# Swapping side chains on a nanobody against QueH

The starting design is a nanobody modelled against the epoxyqueuosine reductase QueH from Bacteroidales. Its CDR2 and nearby framework lie across the target's strands and an adjoining loop, while CDR1 and CDR3 sit by a helix. All structures and binding effects here are computed, not measured in a laboratory.

Target: MYDFSKIEIPEGAQQVVLHTCCAPCSSAIIKALQSRGVRVIVFFYNPNIHPIEEYNRRKAEIVRYAQSNDIPFFDGDYDAEQWFEHIKGYEEAPERGERCARCFELRLMKTAAFAQAMGVRYFATTLASSRWKSLTQIEAAGRKAESTFEGTCFWHRNWRKDGLQELRQQIILQEGFYNQTYCGCVFSQESGERKKRQQ

Starting nanobody: QVQLQESGGGLVQPGGSLRLSCAASGSLDSIGQAGWYRQPPGKQREWVATILKSGFTLYADSVKGRFAISRDNAKNTVYLQMNDLKPEDTAVYYCNAINGGFHSWGQGTQVTVSS

Here is the predicted structure of the unmutated complex.
């Protein structure tokens, strides 16, 4: 039995808009927050995921999970061309470099805009559950988004701590979720494939 | 898979009311989430209201207290009751449903609020 009492719930966080990139990451956070009386609203905005077949696979998993658990799901739409324009000039940047920073900015900006439109104060992101992503870059993107959209507050923490990593692994095994091999962006996929060949 | 048809739009004076209907060709029982979006003239489509299979509802801040979404699964219909209408509510209103990972959209119905 997982104990989530160590997760500090911000004052007034009865609801949270959760930017989601995949079912494994979001399902653990959703279960933990629901056990603490926080209503989770799923917002899927990941124009970085390529090809579109991979995008559709990841989306379908989280939609099915949300529907099965009576969790509101919102689609931020697939704006792949906008994403490519947004990261233009940083195609060769290393992982955790400027491309990733700009990717997070785009996704969290739209998440904050959506939270504002709903009148929901807090937003958070499943990006912060990845050991491969910079928590500092995610925080910077979230703070920029909250400063742009009045009435919103970015709820930032390491979403792997306090039992969440363990619960995530259990859910992956129980649900048989798709085993992802890259963050979804084509430039990350190329880097991951080079690593596999060198092993 | 699910075909959606909106009706009930029209011309109304500020402060007036309209009730939009969204008829589904398939069973709403399998649909976990339905909702309404709108596209004001010259603007991007924006979310208005959502209703879950459980009956739980969510509203955009701009319409809270004035609009009410409901669903009648026996009639396979989703409704949007719009009260105290304002000129900024002028838009094409679209019904939306999520089924099996896919969005279904209606063709839209025009709502015009003018004096």
């Amino acid at each position: 039995m997982y104990d989530f009492s160590k997760i500090e719930i911000p004052e007034g966080a009865q609801q949270v808009v959760l930017h989601t990139c995949c079912a494994p990451c979001s399902s653990a956070i959703i279960k933990a927050l629901q056990s603490r009386g926080v209503r989770v609203i799923v917002f899927f905005y990941n124009p970085n995921i390529h090809p579109i077949e991979e995008y559709n696979r990841r989306k379908a998993e989280i939609v099915r999970y949300a529907q099965s658990n009576d969790i509101p799901f919102f689609d931020g739409d697939y704006d792949a061309e906008q994403w490519f324009e947004h990261i233009k000039g940083y195609e060769e940047a290393p992982e955790r470099g400027e491309r990733c920073a700009r990717c997070f900015e785009l996704r969290l900006m739209k998440t904050a805009a959506f939270a504002q439109a709903m009148g929901v104060r807090y937003f958070a992101t499943t990006l912060a559950s990845s050991r491969w992503k910079s928590l500092t870059q995610i925080e910077a993107a979230g703070r920029k988004a909250e400063s742009t959209f009045e009435g919103t507050c970015f709820w930032h923490r390491n979403w792997r701590k306090d039992g969440l990593q363990e619960l995530r692994q259990q859910i992956i095994l129980q649900e048989g979720f798709y085993n992802q091999t890259y963050c979804g962006c084509v430039f990350s996929q190329e880097s991951g494939e080079r690593k596999k060949r060198q092993q | 898979q699910v075909q959606l048809q909106e009706s009930g739009g029209g011309l109304v004076q500020p402060g007036g009311s309209l009730r939009l209907s969204c008829a589904a060709s398939g069973s709403l029982d399998s649909i976990g989430q339905a909702g309404w979006y709108r596209q004001p003239p010259g603007k991007q489509r924006e979310w208005v209201a959502t209703i879950l299979k459980s009956g739980f509802t969510l509203y955009a801040d701009s319409v809270k207290g004035r609009f009410a979404i409901s669903r009648d699964n026996a009639k396979n219909t989703v409704y949007l009751q719009m009260n105290d209408l304002k000129p900024e509510d002028t838009a094409v209103y679209y019904c939306n449903a999520i089924n099996g990972g896919f969005h279904s959209w209606g063709q839209g119905t025009q709502v015009t609020v003018s004096s």

Numbering is sequential along each chain, with no antibody scheme applied. Residues belong to the nanobody unless marked as the target's. Trp47, Thr50 and Leu58 gather around target Phe74, and Leu52, Phe56 and Leu58 around target Pro72. Gln33, Ser54, Asp61 and Lys64 supply hydrogen bonds.

Each variant is compared with the parent, the best design so far.

## Ile98 to Phe

Q: Should Ile98 to Phe, in CDR3, weaken predicted binding?

A: No, it should strengthen it. Isoleucine only grazes target Val63, Gln67 and Phe73, whereas phenylalanine packs against Val63 and Phe73, probably filling that hydrophobic spot better. Asn99 also gains a hydrogen bond to target Gln67. This variant becomes the parent.

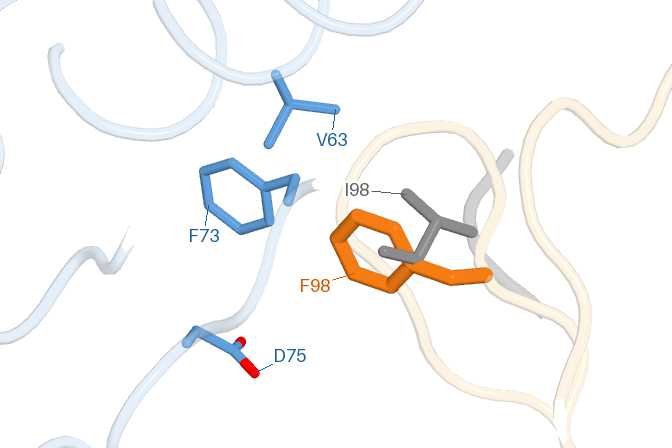
Ile98 to Phe by target Val63 and Phe73, with the old side chain gray, the new one orange and target residues blue. Dashes in these pictures mark polar contacts in a single prediction; the text follows the consensus of the predictions, so the two can differ.

## Leu52 to Phe

Q: Is Leu52 to Phe, in CDR2, predicted to bind less or more tightly?

A: Far less tightly. Leucine rests on target Asp70 and Pro72, but with phenylalanine no reliable binding pose emerges. The ring may be too bulky against this loop.

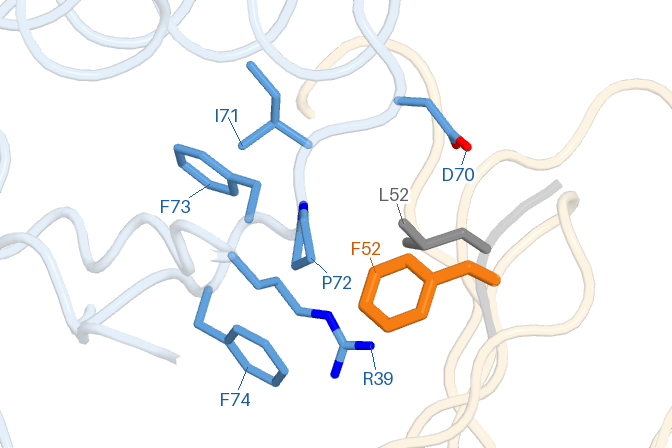
Leu52 to Phe near target Asp70, Ile71 and Pro72.

## Phe56 to Tyr, Tyr59 to Phe, Gly101 to Asp

Q: Are these swaps, two in CDR2 and one in CDR3, predicted to strengthen binding?

A: No, it appears far weaker. In the parent, Phe56 packs on target Arg39 and Pro72, Tyr59 skims target Met118, and Gly101 skims target Lys59 and Val63. The variant cannot be placed with confidence, and no single swap can be blamed.

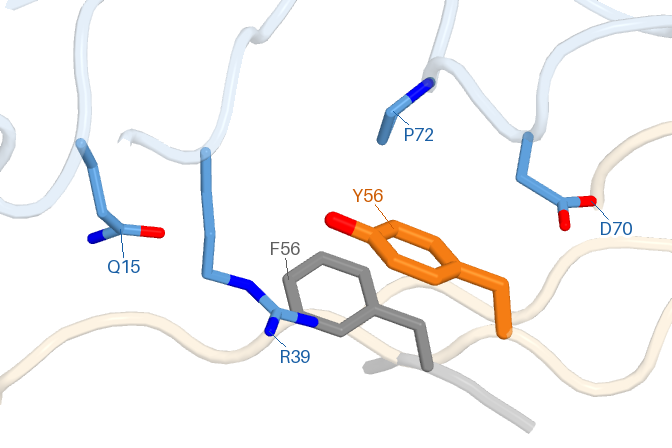
Phe56 to Tyr near target Arg39 and Pro72.

## His103 to Asp

Q: Would His103 to Asp, in CDR3, be expected to raise or lower binding?

A: Neither, most likely. Histidine hydrogen-bonds to target Asp75. Aspartate forms a salt bridge with target Lys59 but sits near Asp75's like charge, so the effects may cancel. Asp61's packing on target Gly119 and Asn99's hydrogen bond also go.

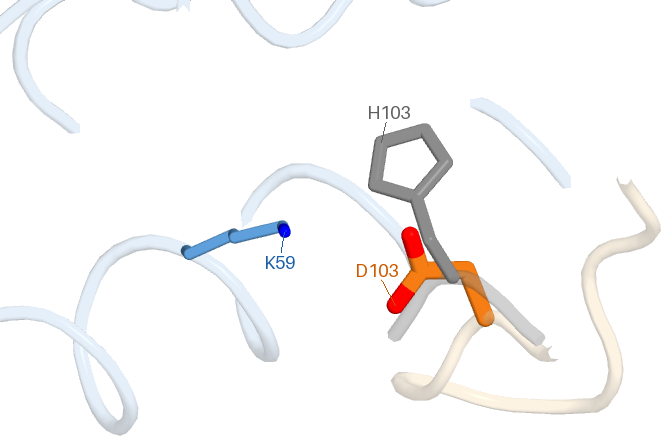
His103 to Asp by target Lys59, with the old binder laid onto the new pose.

## Gly101 to Ala

Q: Is the prediction for Gly101 to Ala better, worse or a tie?

A: A tie. Where glycine barely reaches the helix, the new methyl group meets target Ala60. His103 gains packing on target Asp75, but Asn99 loses its hydrogen bond, perhaps offsetting the gains.

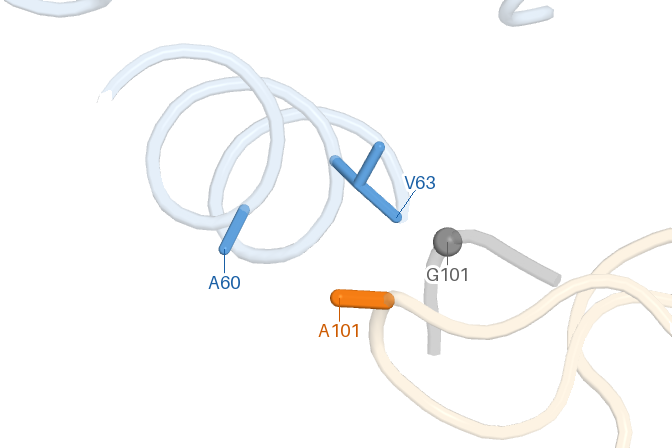
Gly101 to Ala beside target Ala60 and Val63.

## Gly100 to Asp

Q: Should Gly100 to Asp, in CDR3, bind worse in the model?

A: Yes, far worse. Glycine's backbone hydrogen-bonds to target Gln67, and the aspartate variant finds no convincing pose. A short, negatively charged side chain may be hard to accommodate so near the helix.

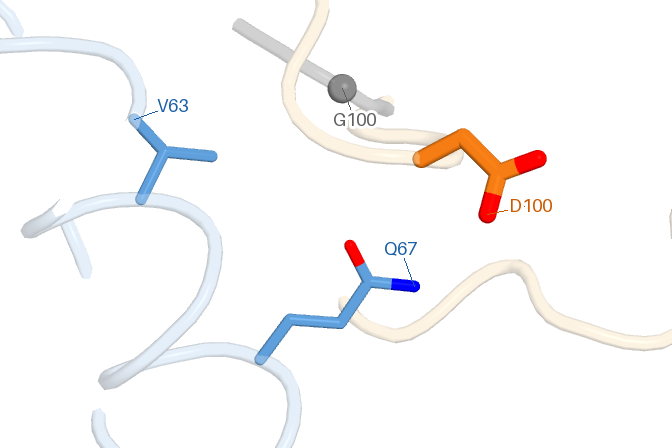
Gly100 to Asp near target Val63 and Gln67.

## Phe56 to Trp

Q: Does Phe56 to Trp give looser or tighter predicted binding?

A: Tighter. Tryptophan keeps phenylalanine's contacts with target Arg39 and Pro72 and reaches target Ile41 too, suggesting that the broader ring covers more of this surface. Ser54 adds a backbone hydrogen bond to target Asp70. The new parent carries Trp56 and Phe98.

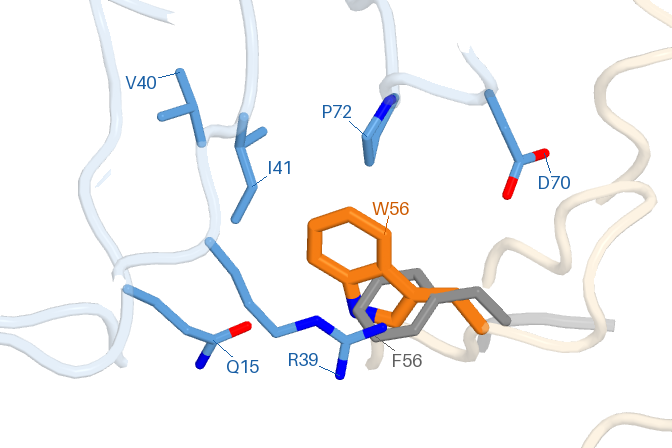
Phe56 to Trp among target Arg39, Ile41 and Pro72.

## Asn99 to Lys, Gly101 to Leu, Phe102 to Glu

Q: Are these CDR3 swaps predicted to bind more strongly?

A: No, binding appears comparable. Leu101 packs on target Ala60 and Val63, which glycine could not do, while Lys99 gives up asparagine's hydrogen bond to target Gln67. Position 102 makes no lasting contact either way. Packing gained may balance the bond lost.

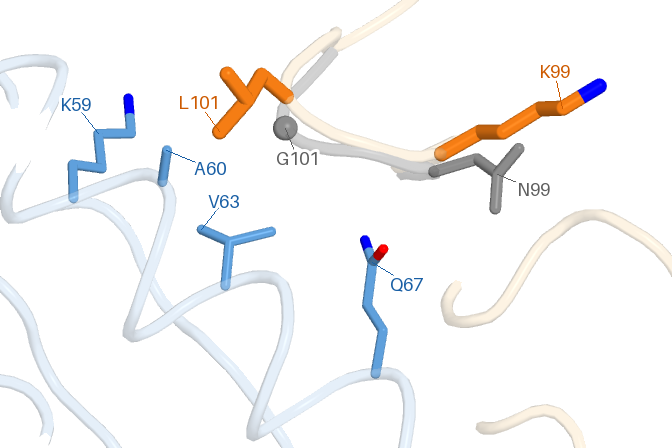
Gly101 to Leu and Asn99 to Lys by target Ala60, Val63 and Gln67.

## Gly101 to Leu

Q: Would Gly101 to Leu alone be expected to raise or lower binding?

A: Lower it. This time leucine never settles on the target, and both Ser54's backbone bond to target Asp70 and Asn99's bond to target Gln67 disappear. Its fit seems to depend on the surrounding residues.

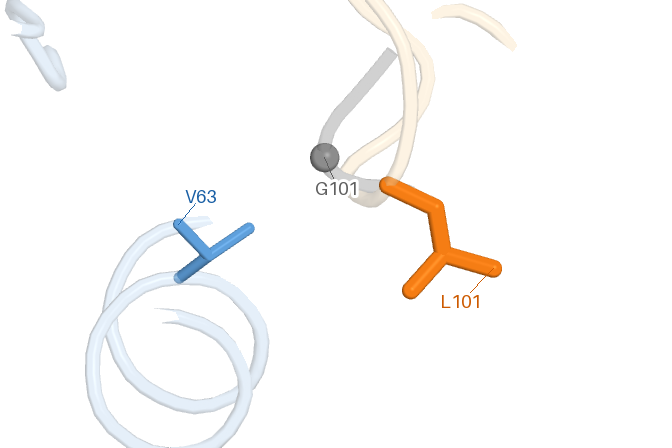
Gly101 to Leu near target Val63.

## Leu58 to Thr

Q: Does Leu58 to Thr, in CDR2, come out better, worse or tied in the prediction?

A: Far worse. Leucine spans target Ile41, Pro72, Phe74 and Met118, while threonine keeps only Met118. Ser54's backbone bond is lost too. A short, polar side chain probably leaves this hydrophobic patch underfilled.

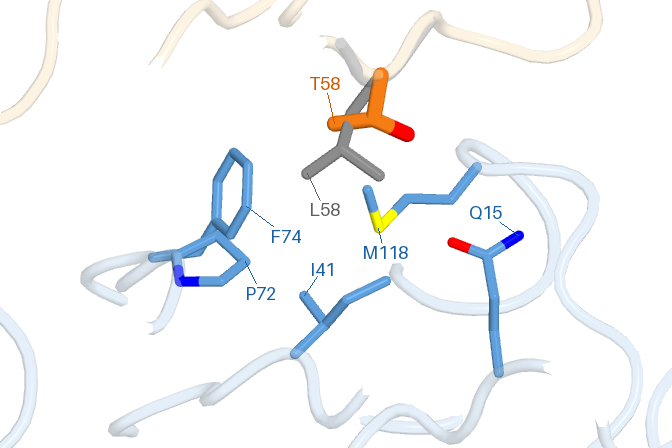
Leu58 to Thr among target Ile41, Pro72, Phe74 and Met118.

## Ser54 to Pro

Q: Should Ser54 to Pro, in CDR2, weaken predicted binding?

A: Yes, greatly. Serine bonds to target Asp70 through both side chain and backbone. Proline has neither a hydroxyl nor a backbone NH, and holds no steady contact. A new salt bridge from Lys53 to target Asp70 apparently cannot compensate.

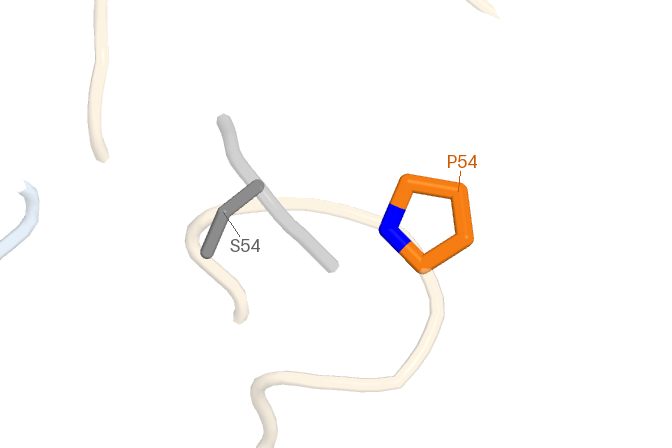
Ser54 to Pro, with the old binder laid onto the new pose.

## Gly32 to Pro, Asn99 to Lys, Gly101 to Leu

Q: Is this mix of CDR1 and CDR3 swaps predicted to bind less or more tightly?

A: More tightly. Pro32 packs on target Gln67, which glycine only brushed, and may stiffen CDR1. Lys99 loses asparagine's bond to that residue, while Leu101 packs on target Ala60 and Val63. The earlier tie with Lys99 and Leu101 hints that proline helps, but that variant also carried Glu102, so the credit stays shared. All three swaps enter the parent.

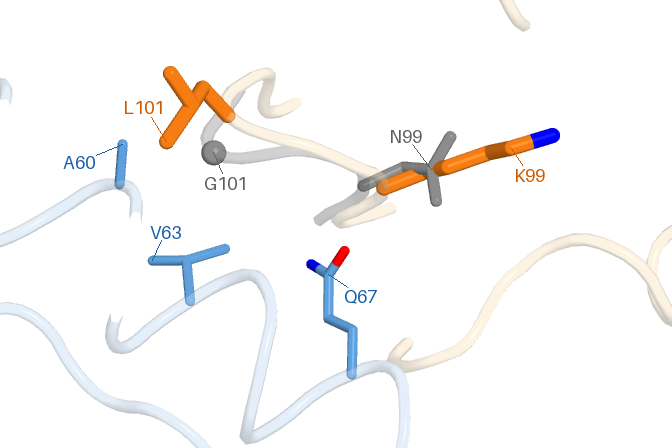
Gly101 to Leu and Asn99 to Lys against target Ala60, Val63 and Gln67.

## Pro32 to Gly, Leu52 to Ile, Leu101 to Thr

Q: Are these swaps, one in each CDR, predicted to strengthen binding?

A: No, it appears weaker. Gly32 gives up proline's packing on target Gln67, and Ile52 keeps target Asp70 and Pro72 but loses Ile71. Thr101 retains leucine's helix contacts. Gln33 gains packing on target Phe73, yet the backbone bonds from Ser54 and Gly100 vanish. The cost cannot be assigned to one swap.

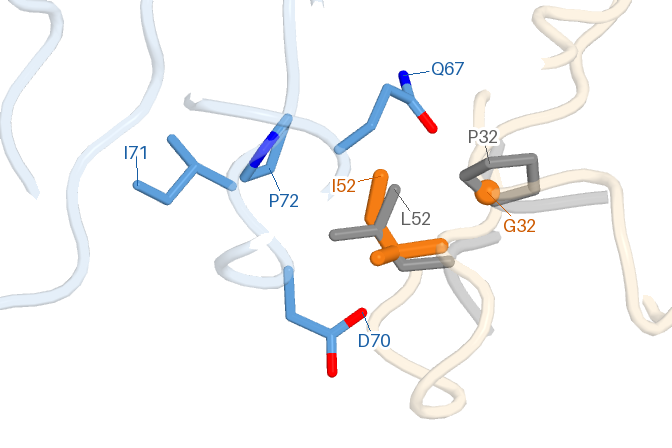
Leu52 to Ile and Pro32 to Gly near target Gln67, Asp70, Ile71 and Pro72.

## Leu28 to Ile, Ser30 to Gly, Ala34 to Leu

Q: Would these CDR1 swaps be expected to raise or lower binding?

A: Neither. None of these positions holds a steady target contact in the parent or the variant, which likely explains the indifference.

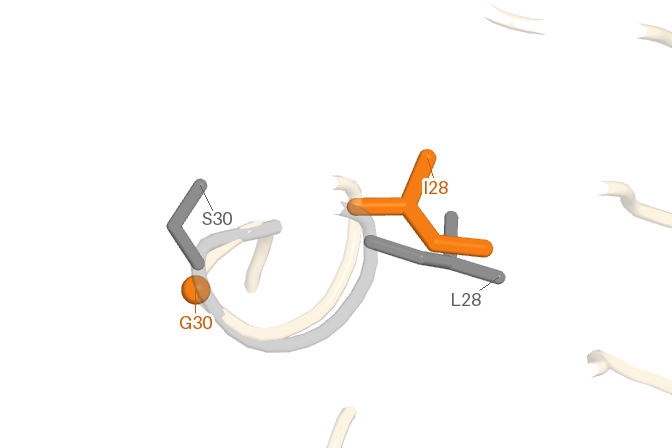
Leu28 to Ile and Ser30 to Gly, with no target residue close enough to draw.

## Thr50 to Ser

Q: Is Thr50 to Ser, in CDR2, modelled as better, worse or a tie?

A: A tie. Without threonine's methyl group, packing on target Phe74 fades to a light touch. Trp47 and Leu58 also cover that ring, which may make the methyl dispensable.

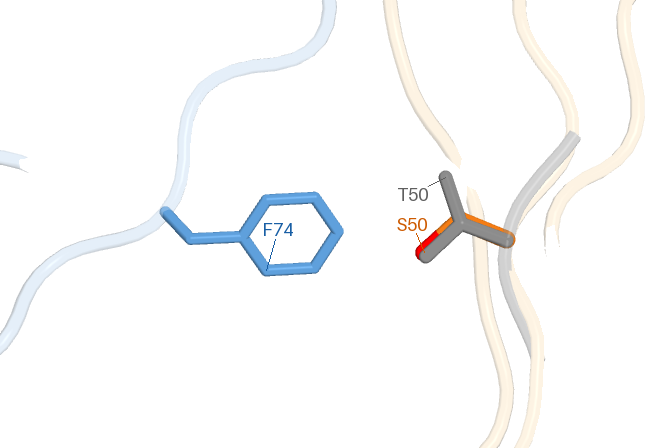
Thr50 to Ser beside target Phe74.

## Gln33 to Phe

Q: Should Gln33 to Phe, in CDR1, be expected to bind worse?

A: Yes, worse. Glutamine hydrogen-bonds to the backbone of target Phe73. Phenylalanine instead packs on target Ala66, Gln67, Ile71, Pro72 and Phe73, while Thr50 loses its packing on target Phe74. The wider contact apparently does not repay those losses.

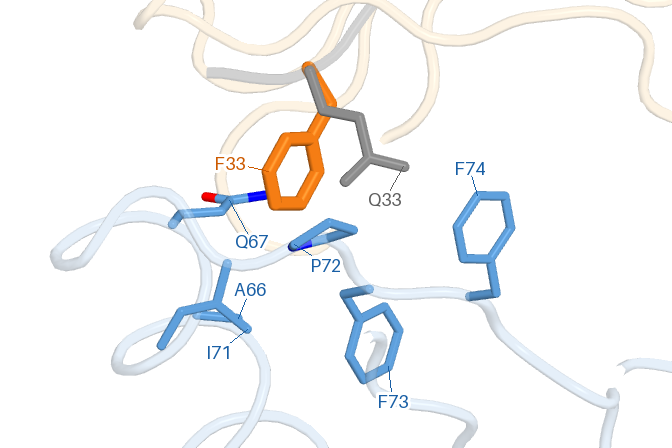
Gln33 to Phe among target Ala66, Gln67, Ile71, Pro72 and Phe73.

## Leu52 to Ile, Leu58 to Tyr, Gly100 to Lys

Q: Do these CDR2 and CDR3 swaps loosen or tighten predicted binding?

A: It stays about level. Ile52 again loses target Ile71, and Tyr58 keeps target Ile41 and Pro72 but drops Phe74 and Met118. Trp56 slips off target Pro72, while Lys53 gains a backbone bond to target Asp70. Lys100 preserves the backbone bond to target Gln67, so glycine is not essential there. The contacts do not fully explain why the lost packing costs so little.

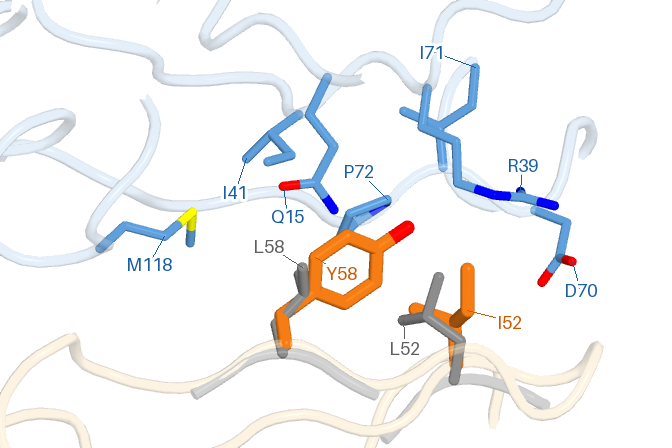
Leu58 to Tyr and Leu52 to Ile near target Ile41, Asp70, Pro72 and Met118.

## The final design

The best design carries Gly32 to Pro, Phe56 to Trp, Ile98 to Phe, Asn99 to Lys and Gly101 to Leu. It is predicted to bind far better than the start, with a confidently modelled interface.

Final nanobody: QVQLQESGGGLVQPGGSLRLSCAASGSLDSIPQAGWYRQPPGKQREWVATILKSGWTLYADSVKGRFAISRDNAKNTVYLQMNDLKPEDTAVYYCNAFKGLFHSWGQGTQVTVSS

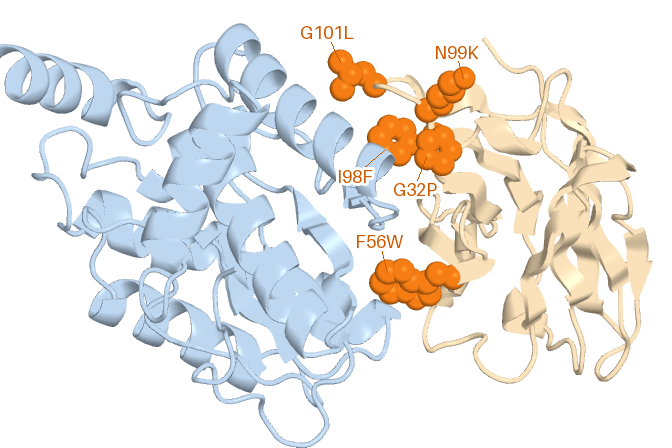
The final complex, with the target pale blue, the binder pale orange and side chains that differ from the start as orange spheres.

## What QueH wants from a binder

The predictions favor broad hydrophobic cover over target Ile41, Pro72 and Phe74: tryptophan at 56, leucine at 52, and a large side chain such as leucine at 58, alongside framework Trp47. Toward the helix, they favor phenylalanine at 98 against target Val63 and Phe73, with Pro32, Lys99 and Leu101 taken as a set.

They also favor keeping the polar anchors, Ser54 on target Asp70 and Gln33 on the backbone of target Phe73. The final design further retains backbone hydrogen bonds between Gly100 and target Gln67 and between Asp61 and target Ala117, and Lys64's bond to the backbone of target Met118.

The modelled results argue against phenylalanine at 33 or 52, proline at 54, threonine at 58, aspartate at 100, and leucine at 101 introduced alone. Extra contacts are not enough in themselves, since several swaps that add them also give up a hydrogen bond and bring no predicted gain.